# Questions and Answers on a Minibinder for a Bacterial Acyltransferase

Target, an acyltransferase from Pseudomonadota (possibly one domain of it): MNRFNPGYFTEDELRDFGIASVGVNVRVARNCTIIGLANISIGDNVRIDGYSTITASGEGFFKLGSYIHLGGHSTILATGGVVMDDFTCISHGVRIYTTSDDYSGEIITNP
Starting binder, an 81-residue minibinder: SPRPVRVELPPNVVYELFDADGRLLKSGRSNKDLEAPPMQPGDRIRFVAPLHFKPSEGAEPVTERVEQTLVVERDNTVRLR

Computed backbone of the complex, before any changes:
């Protein structure tokens, strides 16, 4: 990896950081922002592309099955819970907001 | 009460938004003026996305355009299927 392509976390790194469960053949770009690691589970054959923001803090959760592709620059605010079944994907730039107390709450994530 | 789910799509995504009864609420192609309305439990949005995978061991990777549905469940959990 180099300064232009930081690469991916290994499965062991993800487990060490506190992801609840991680399968095999999982690639998560190192330049993602991920909060709420203990509430995230990932199956097999999953790719999460760069510059994505994932938040599963509090009572939230983000559960990914197997054969999943999360496109780059995605936003997953999963404090209300998000599940991706097997063979699903999110295209580049999709944003999902599951816990919004009001629009001022969403603005807080981008002060 | 549960807060509404919001989904924002990048430009040029073809979508259909349905309510819990299967009534079409909105459809079209997303653009910079698209504001997905807040989604209630039972609402769903259907769209096509590229899925990259190997169809079998030893085969070359492929990209399939997959139609999938994002559903807001009764407990306000969001599920893609």
């Amino acid at each position: 990896m180099n300064r232009f392509n930081p690469g991916y976390f290994t499965e062991d790194e993800l487990r060490d950081f506190g992801i609840a469960s991680v399968g095999v053949n999982v690639r998560v770009a190192r330049n993602c922002t991920i909060i709420g690691l203990a509430n995230i589970s990932i199956g097999d054959n999953v790719r999460i592309d760069g510059y994505s923001t994932i938040t599963a803090s509090g009572e939230g959760f983000f559960k990914l099955g197997s054969y999943i592709h999360l496109g780059g620059h995605s936003t997953i605010l999963a404090t209300g819970g998000v599940v991706m079944d097997d063979f699903t994907c999110i295209s580049h730039g999709v944003r999902i907001y599951t816990t919004s107390d009001d629009y001022s709450g969403e603005i807080i994530t981008n002060p | 009460s549960p807060r509404p789910v919001r989904v924002e799509l990048p430009p040029n995504v073809v979508y259909e938004l349905f309510d819990a009864d299967g009534r079409l609420l909105k459809s079209g192609r997303s653009n910079k003026d698209l504001e997905a309305p807040p989604m209630q439990p039972g609402d769903r949005i259907r769209f096509v996305a590229p899925l990259h995978f190997k169809p079998s061991e030893g085969a070359e990777p492929v990209t399939e355009r997959v139609e999938q549905t994002l559903v807001v469940e009764r407990d306000n959990t969001v599920r893609l299927r």

## The site

Q: What does the binder meet on this target?

A: It meets a surface built mostly from strands. Two target stretches, Gly81 to Asp85 and Arg95 to Thr99, offer backbone for pairing. The binder's strand 1 pairs with the second stretch through Arg6 and Glu8, and its strand 6 pairs with the first through Val78 and Leu80. Between them lies a greasier patch with Cys89, Ile90, Val94 and Ile96. Charge is scattered around it: Arg27, Arg47 and Arg95 are positive, Asp49, Asp85 and Asp101 negative.

Every structure and outcome here is a structure model's prediction, and no experiment has tested any of them. Each mutant is compared with the parent, the best design so far.

## N76G

Q: Asn76 opens the binder's strand 6 and only grazes the target's Gly80 and Gly81. What happens when glycine replaces it?

A: The swap is predicted to be harmless, with no real change, and the parent stays as it was. Gly76 grazes the same two glycines. The likely reason is that Asn76's side chain was doing little there.

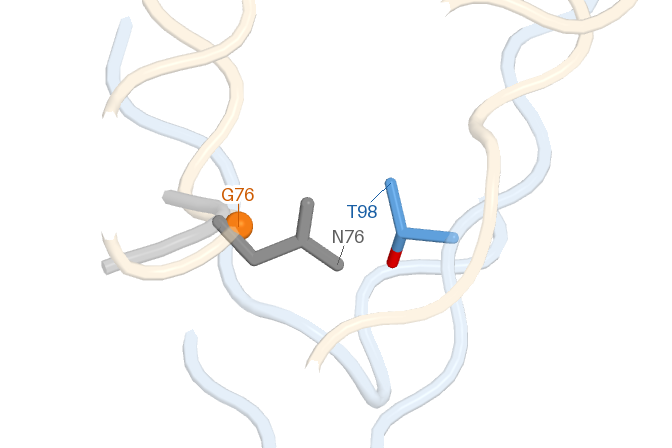
Close-up of N76G, with the old side chain gray, the new one orange and the target's Thr98 blue. Dashes in these pictures mark polar contacts in a single prediction; only those that persist from model to model count as bonds in the text.

## V5Q/R6D/Q68F

Q: Val5 and Arg6 sit in strand 1. Val5 brushes the target's Tyr97 and Thr98, while Arg6 pairs backbone to backbone with Tyr97 and lies against it. Gln68, in strand 5, hydrogen-bonds through its side chain to the backbone of Cys89. What if all three change?

A: This mutant is predicted to bind far worse, so the parent is kept. The model no longer places the binder with confidence, which leaves no new contacts to read. Three swaps arrive together, and the blame cannot be divided among them.

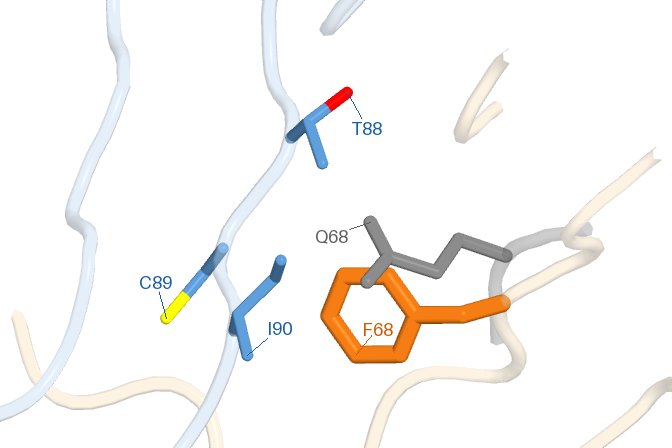
Close-up of Q68F, with the target's Thr88, Cys89 and Ile90.

## R6Y/L70N

Q: Arg6 pairs with the target's Tyr97, and Leu70, in strand 5, rests against Ile96. How does the mutant with Tyr6 and Asn70 fare?

A: It comes out far behind in the prediction, and the parent stays. Tyr6 keeps the backbone pairing and the contact with Tyr97, and also reaches Ser100. Asn70 merely grazes Ile96. A polar amide is probably a poor partner for that greasy side chain, though the pair of swaps does not isolate it.

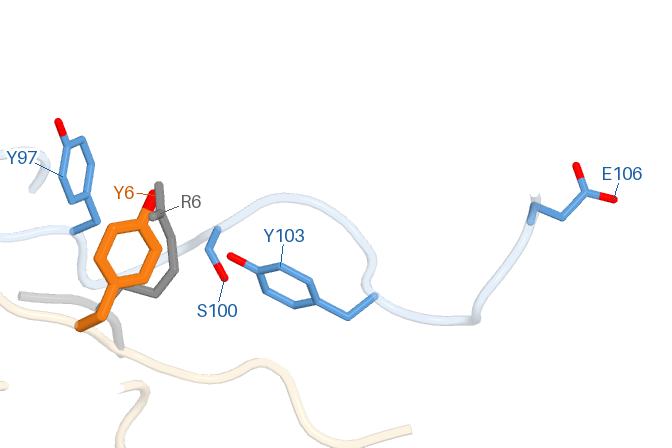
Close-up of R6Y, with the target's Tyr97, Ser100, Tyr103 and Glu106.

## N31D/Q68A

Q: Asn31 lies in a loop with no lasting contact to the target. Gln68 holds the backbone of Cys89 with its side chain. What do Asp31 and Ala68 do instead?

A: Together they are predicted to boost binding, and this mutant becomes the parent. Ala68 gives up the hydrogen bond and just skims Cys89, and Asp31 still touches nothing steadily. Elsewhere, Leu9 and Phe47 now reach the target's Val94, while Leu51 lets go of Phe87 and Cys89. These mixed contacts do not explain the gain, nor show which swap earns it.

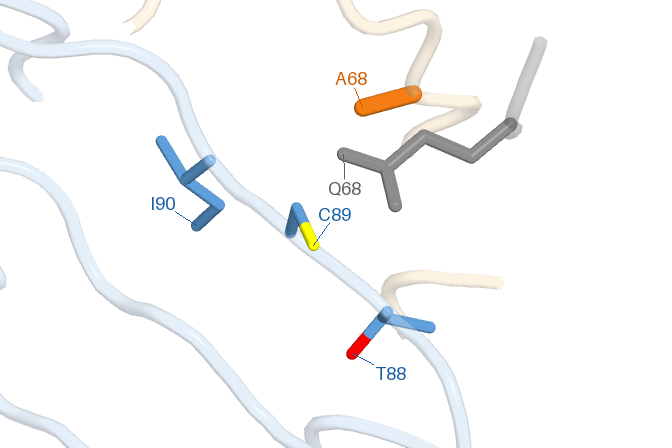
Close-up of Q68A, with the target's Thr88, Cys89 and Ile90.

## E8I

Q: Glu8, in the middle of strand 1, pairs backbone to backbone with the target's Arg95, forms a salt bridge with it, and also hydrogen-bonds to Tyr97. What if isoleucine takes its place?

A: Predicted binding is stronger, and Ile8 is carried forward in the new parent. The salt bridge and the Tyr97 hydrogen bond go, but the backbone pairing stays, and Ile8 still lies against Arg95 and Tyr97. A likely reason is that a greasy side chain pays less than a charged one for leaving water.

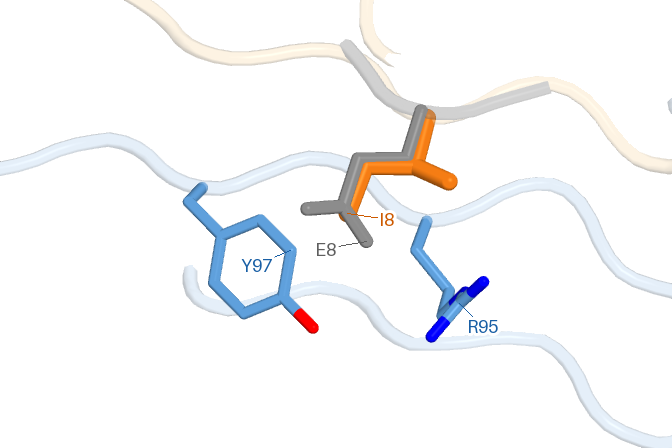
Close-up of E8I, with the target's Arg95 and Tyr97.

## V7T/P10D

Q: Val7, in strand 1, brushes the target's Arg95, and Pro10, in the loop that follows, rests on Gly93 and Val94. What do Thr7 and Asp10 bring?

A: The mutant is predicted to bind worse, and the parent stands. Asp10 gains a backbone pairing with Gly93 and a salt bridge with Arg95, but loses Val94. Thr7 grazes Val94 and Arg95. Perhaps added polarity suits the surroundings of Val94 badly, but the two swaps are not separated.

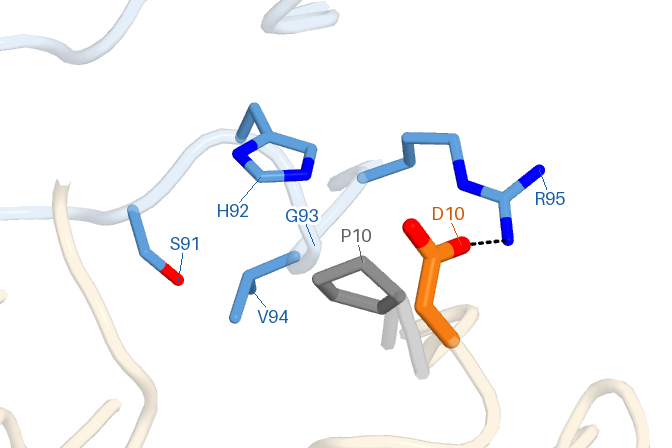
Close-up of P10D, with the target's Ser91, His92, Gly93, Val94 and Arg95.

## R3P/N76G

Q: Arg3, in the loop before strand 1, lightly touches the target's Thr99 and Asp101. Asn76 skims Gly80, Gly81 and Thr99. Does putting proline and glycine here matter?

A: The pair is predicted to be harmless, neither ahead nor behind, so the parent does not change. Pro3 sits more firmly against Thr99 and Asp101, and Gly76 still grazes the two glycines. Arg3 had only light contact to lose, which may be why little shifts.

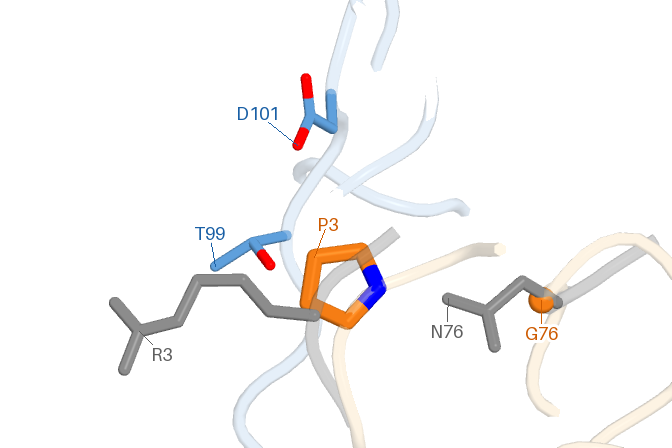
Close-up of R3P, from the R3P/N76G mutant, with the target's Thr99 and Asp101.

## S1N/V66I

Q: Ser1 makes a backbone hydrogen bond to the target's Asp101, and Val66, in strand 5, lies against Cys89 and Ser91. How do Asn1 and Ile66 compare?

A: They are predicted to diminish binding, and the parent is retained. Asn1 has no lasting contact, and Ile66 keeps Cys89 but not Ser91. Phe47 also loses Val94, and Leu80 loses Ile96. Ile66 may be a little too bulky for its place, but Asn1 could equally be at fault.

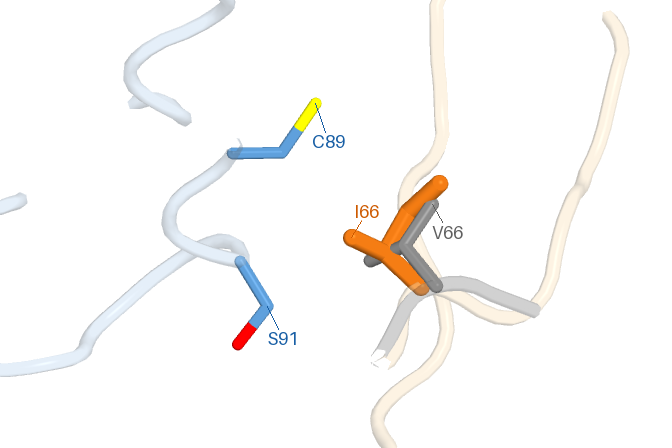
Close-up of V66I, with the target's Cys89 and Ser91.

## D33M/N76V/R79F

Q: Two of these residues carry charge to the target: Asp33, in a loop, forms a salt bridge with Arg95, and Arg79, in strand 6, forms one with Asp85 while resting on Val83. Asn76 only grazes its neighbors. What if all three become greasy?

A: The mutant is predicted to be severely harmful to binding, and the parent remains. Its placement is too uncertain for any contact to be trusted. Removing both charged partners is a plausible cause, but no single swap can be singled out.

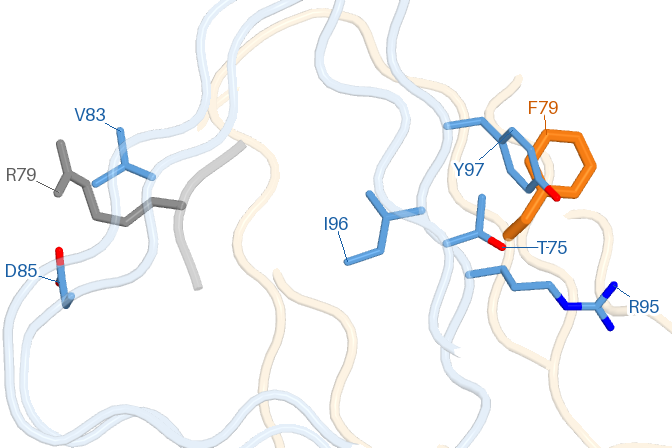
Close-up of R79F, with the mutant laid onto the earlier design's pose and the target's Thr75, Val83, Asp85, Arg95, Ile96 and Tyr97.

## L70R

Q: Leu70, in strand 5, rests against the target's Ile96. What does arginine do at this spot, with nothing else changed?

A: Predicted binding is far weaker, and the parent keeps Leu70. Arg70 still lies against Ile96, but the whole binder shifts: Val5 loses Thr98, Leu51 loses His69 and Phe53 loses Arg47. The likely reason is that a positive charge is costly to settle among greasy neighbors.

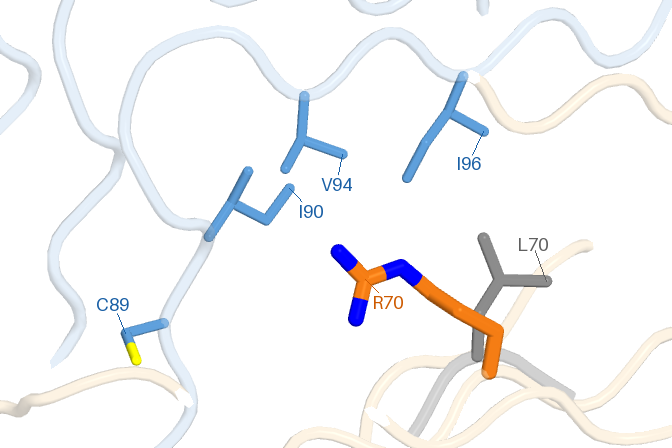
Close-up of L70R, with the target's Cys89, Ile90, Val94 and Ile96.

## K54A/A68V

Q: Lys54, in the loop after strand 4, makes a backbone hydrogen bond to the target's Arg47. Ala68 skims Cys89 and Ile90. What follows when they become alanine and valine?

A: The mutant comes out level with the parent, which is kept. Ala54 loses its steady contact, while Val68 settles against Thr88 and Cys89. Leu51 picks up Ile68 and Phe87 but drops Ser91. Gains and losses may offset each other, and a small greasy residue at 68 seems tolerated.

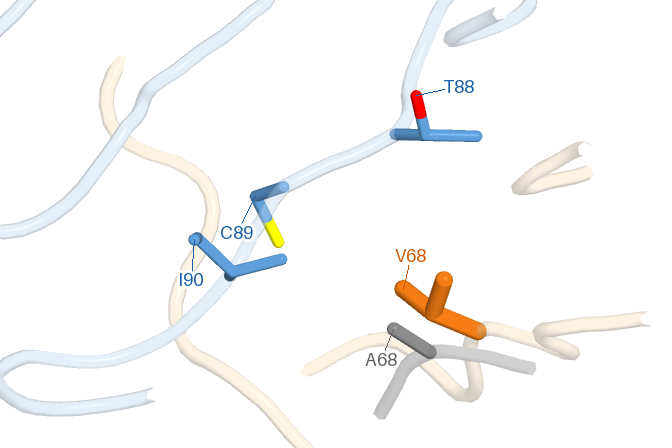
Close-up of A68V, with the target's Thr88, Cys89 and Ile90.

## V66F/R79E

Q: Val66 lies against the target's Cys89 and Ser91, and Arg79 bridges to Asp85. What if the first becomes phenylalanine and the second glutamate?

A: This mutant is predicted to bind far worse, and the parent holds its place. The model cannot settle on a pose, so the contacts stay unknown. Glu79 would bring a negative charge toward the negative Asp85, a likely source of trouble, though the bulk of Phe66 may matter as well.

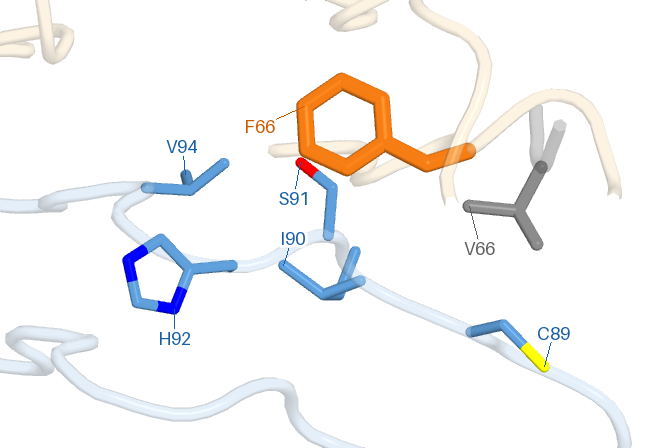
Close-up of V66F, with the mutant laid onto the earlier design's pose and the target's Cys89, Ile90, Ser91, His92 and Val94.

## F53Y/S56L/N76G

Q: Phe53, in strand 4, lies against the target's Arg47 and His69. Ser56, in the nearby loop, has no lasting contact, and Asn76 grazes Gly80, Gly81 and Thr99. What do tyrosine, leucine and glycine do here?

A: The trio comes out ahead in the prediction, and all three swaps pass into the new parent. Tyr53 keeps both partners and Leu56 touches nothing steadily. Nearby, Leu51 reaches His92, and the backbones of His52 and Pro55 hydrogen-bond to His92 and Arg27. Tyr53's hydroxyl may suit the polar ground around Arg47, but the swaps are not separated.

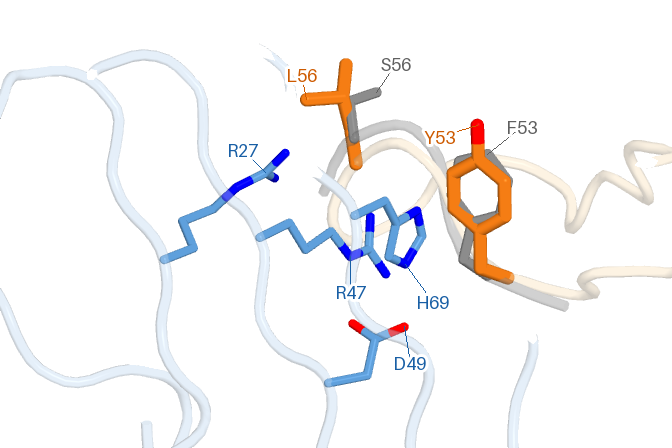
Close-up of F53Y and S56L, with the target's Arg27, Arg47, Asp49 and His69.

## V66A

Q: Val66 rests on the target's Cys89 and Ser91. Is anything lost when it is trimmed to alanine?

A: Hardly anything: the swap is predicted to be harmless, and the parent keeps its valine. Ala66 still meets both Cys89 and Ser91, and Leu9 gains Val94. The smaller side chain apparently covers enough of this spot.

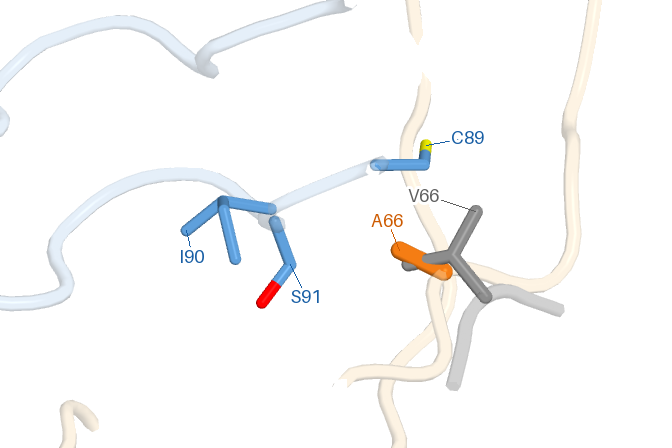
Close-up of V66A, with the target's Cys89, Ile90 and Ser91.

## S1A/F47L/A68P

Q: Ser1 grazes the target's Ser100 and Asp101, Phe47, in strand 4, lies against Ile90 and Val94, and Ala68 skims Cys89 and Ile90. What if they become alanine, leucine and proline?

A: The mutant falls far behind in the prediction, and the parent stays. The binder shifts, Leu47 holds no steady contact, and Leu51 loses Ser91 and His92. Proline fits poorly inside a strand, which may contribute, but three swaps share the result.

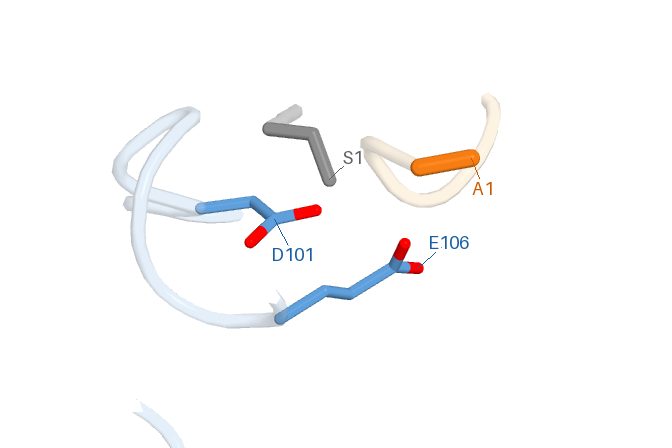
Close-up of S1A, with the old binder laid onto the new pose and the target's Asp101 and Glu106.

## R79K

Q: Arg79 forms a salt bridge with the target's Asp85 and rests on Val83. Can lysine stand in for it?

A: It can, as far as the model tells: the swap is predicted to be harmless, and the parent is unchanged. Lys79 stays against Asp85 but loses Val83 and the close salt bridge. Keeping a positive charge near Asp85 is probably what matters.

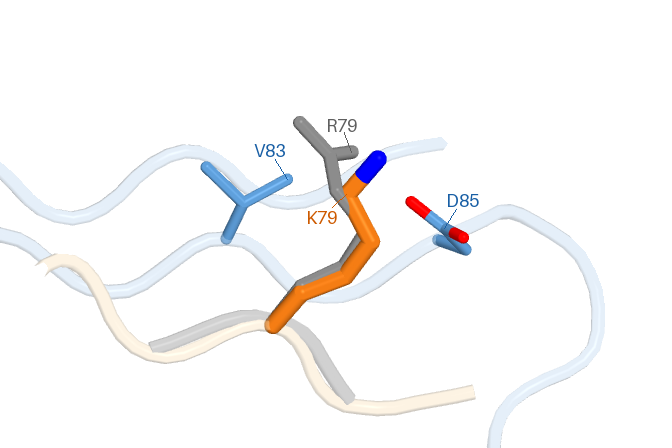
Close-up of R79K, with the target's Val83 and Asp85.

## V7I/Y53W/R81W

Q: Val7 brushes the target's Arg95, Tyr53 lies against Arg47 and His69, and Arg81, at the end of strand 6, rests on Asp85. What do isoleucine and two tryptophans change?

A: Predicted binding is weaker, so the parent stands. Ile7 reaches Val94 and Ile96, and both tryptophans keep the old partners. Yet Phe47 loses Ile90, Leu51 loses His92, and Pro55 loses its hydrogen bond to Arg27. Trp81 also removes a positive charge beside Asp85, one possible cause among three swaps.

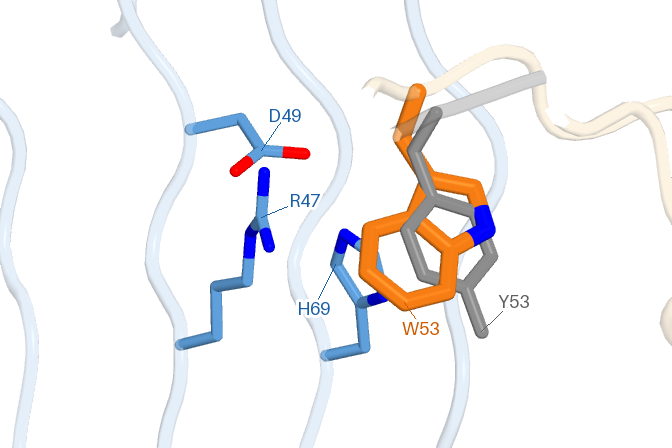
Close-up of Y53W, with the target's Arg47, Asp49 and His69.

## K54P

Q: Lys54 makes a backbone hydrogen bond to the target's Arg47. What does proline do in the same loop?

A: On its own, this swap is predicted to be harmful, and the parent keeps Lys54. Pro54 retains the bond to Arg47, but the neighboring Pro55 loses its hydrogen bonds to Arg27 and Arg47, and Leu51 loses His92. Proline's rigidity may reshape the loop.

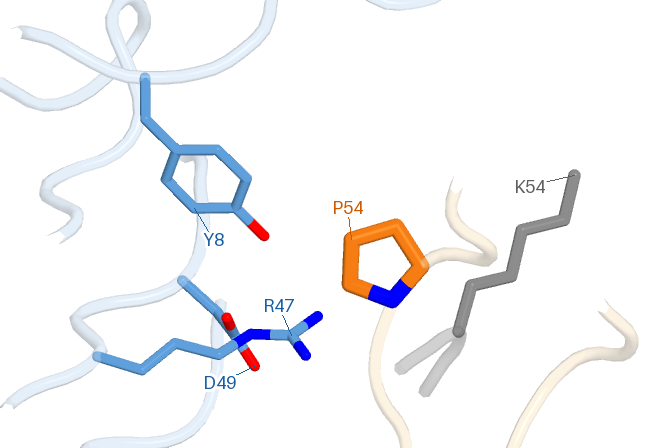
Close-up of K54P, with the old binder laid onto the new pose and the target's Tyr8, Arg47 and Asp49.

## R3P/Y53F

Q: Arg3 now pairs backbone to backbone with the target's Thr99, and Tyr53 lies against Arg47 and His69. What if they become proline and phenylalanine?

A: The mutant is predicted to bind worse, and the parent is kept. Pro3 touches Thr99 without the pairing, as proline lacks a backbone N-H. Phe53 has no lasting contact, and the hydrogen bonds from Lys54 to Arg47 and from Pro55 to Arg27 go too. The two swaps cannot be told apart.

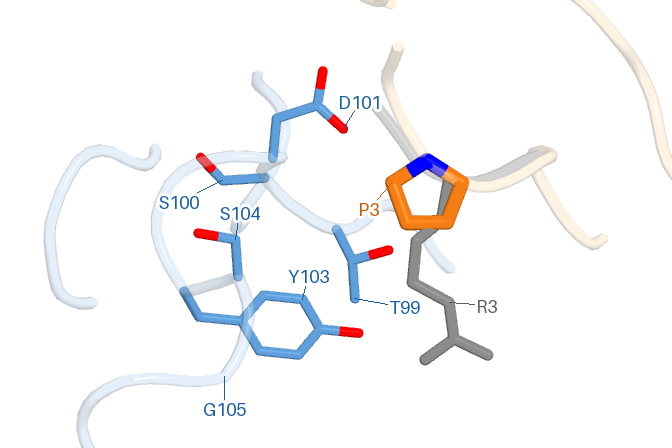
Close-up of R3P, with the target's Thr99, Ser100, Asp101, Tyr103, Ser104 and Gly105.

## The best design overall

Q: Which design leads, and how does it differ from the start?

A: It is the parent that emerged from F53Y/S56L/N76G, which also carries E8I, N31D and Q68A. It is predicted to bind far better than the starting design.

Best design: SPRPVRVILPPNVVYELFDADGRLLKSGRSDKDLEAPPMQPGDRIRFVAPLHYKPLEGAEPVTERVEATLVVERDGTVRLR

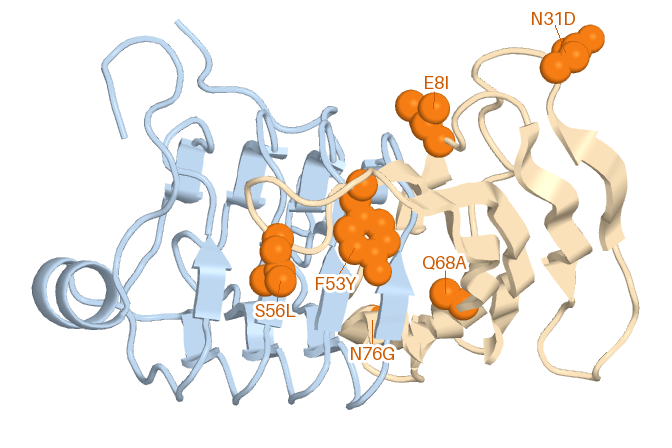
The whole final complex, with the target pale blue, the binder pale orange, and the side chains that differ from the start shown as orange spheres.

## What this target wants from a binder

Q: Which positions carry the interface, and what does each need?

A: The predictions favor two edge strands that pair with the target's backbone: Arg6 and Ile8 along Tyr97 and Arg95, Val78 and Leu80 along Gly81, Val83 and Asp85. Position 8 favors a greasy side chain over a charged one, the clearest single gain. Position 70 needs to stay greasy against Ile96, since arginine alone is very costly there and asparagine fails in company.

Position 79 favors a positive charge facing Asp85. Lysine serves as well as arginine, while the mutants with phenylalanine or glutamate fail badly alongside other swaps. Position 53 seems to favor tyrosine near Arg47 and His69, though every test there came with other changes.

Q: Where is there freedom, and what is best avoided?

A: Position 66 accepts alanine, while larger residues appear only in weaker mutants. At 68, alanine and valine appear in mutants that hold up, phenylalanine and proline in ones that do not. Glycine at 76 is harmless alone. The predictions advise against proline at 54, and against placing charge in the greasy center. They also warn that a new salt bridge is no guarantee: Asp10 gains one with Arg95 in a mutant that still falls behind.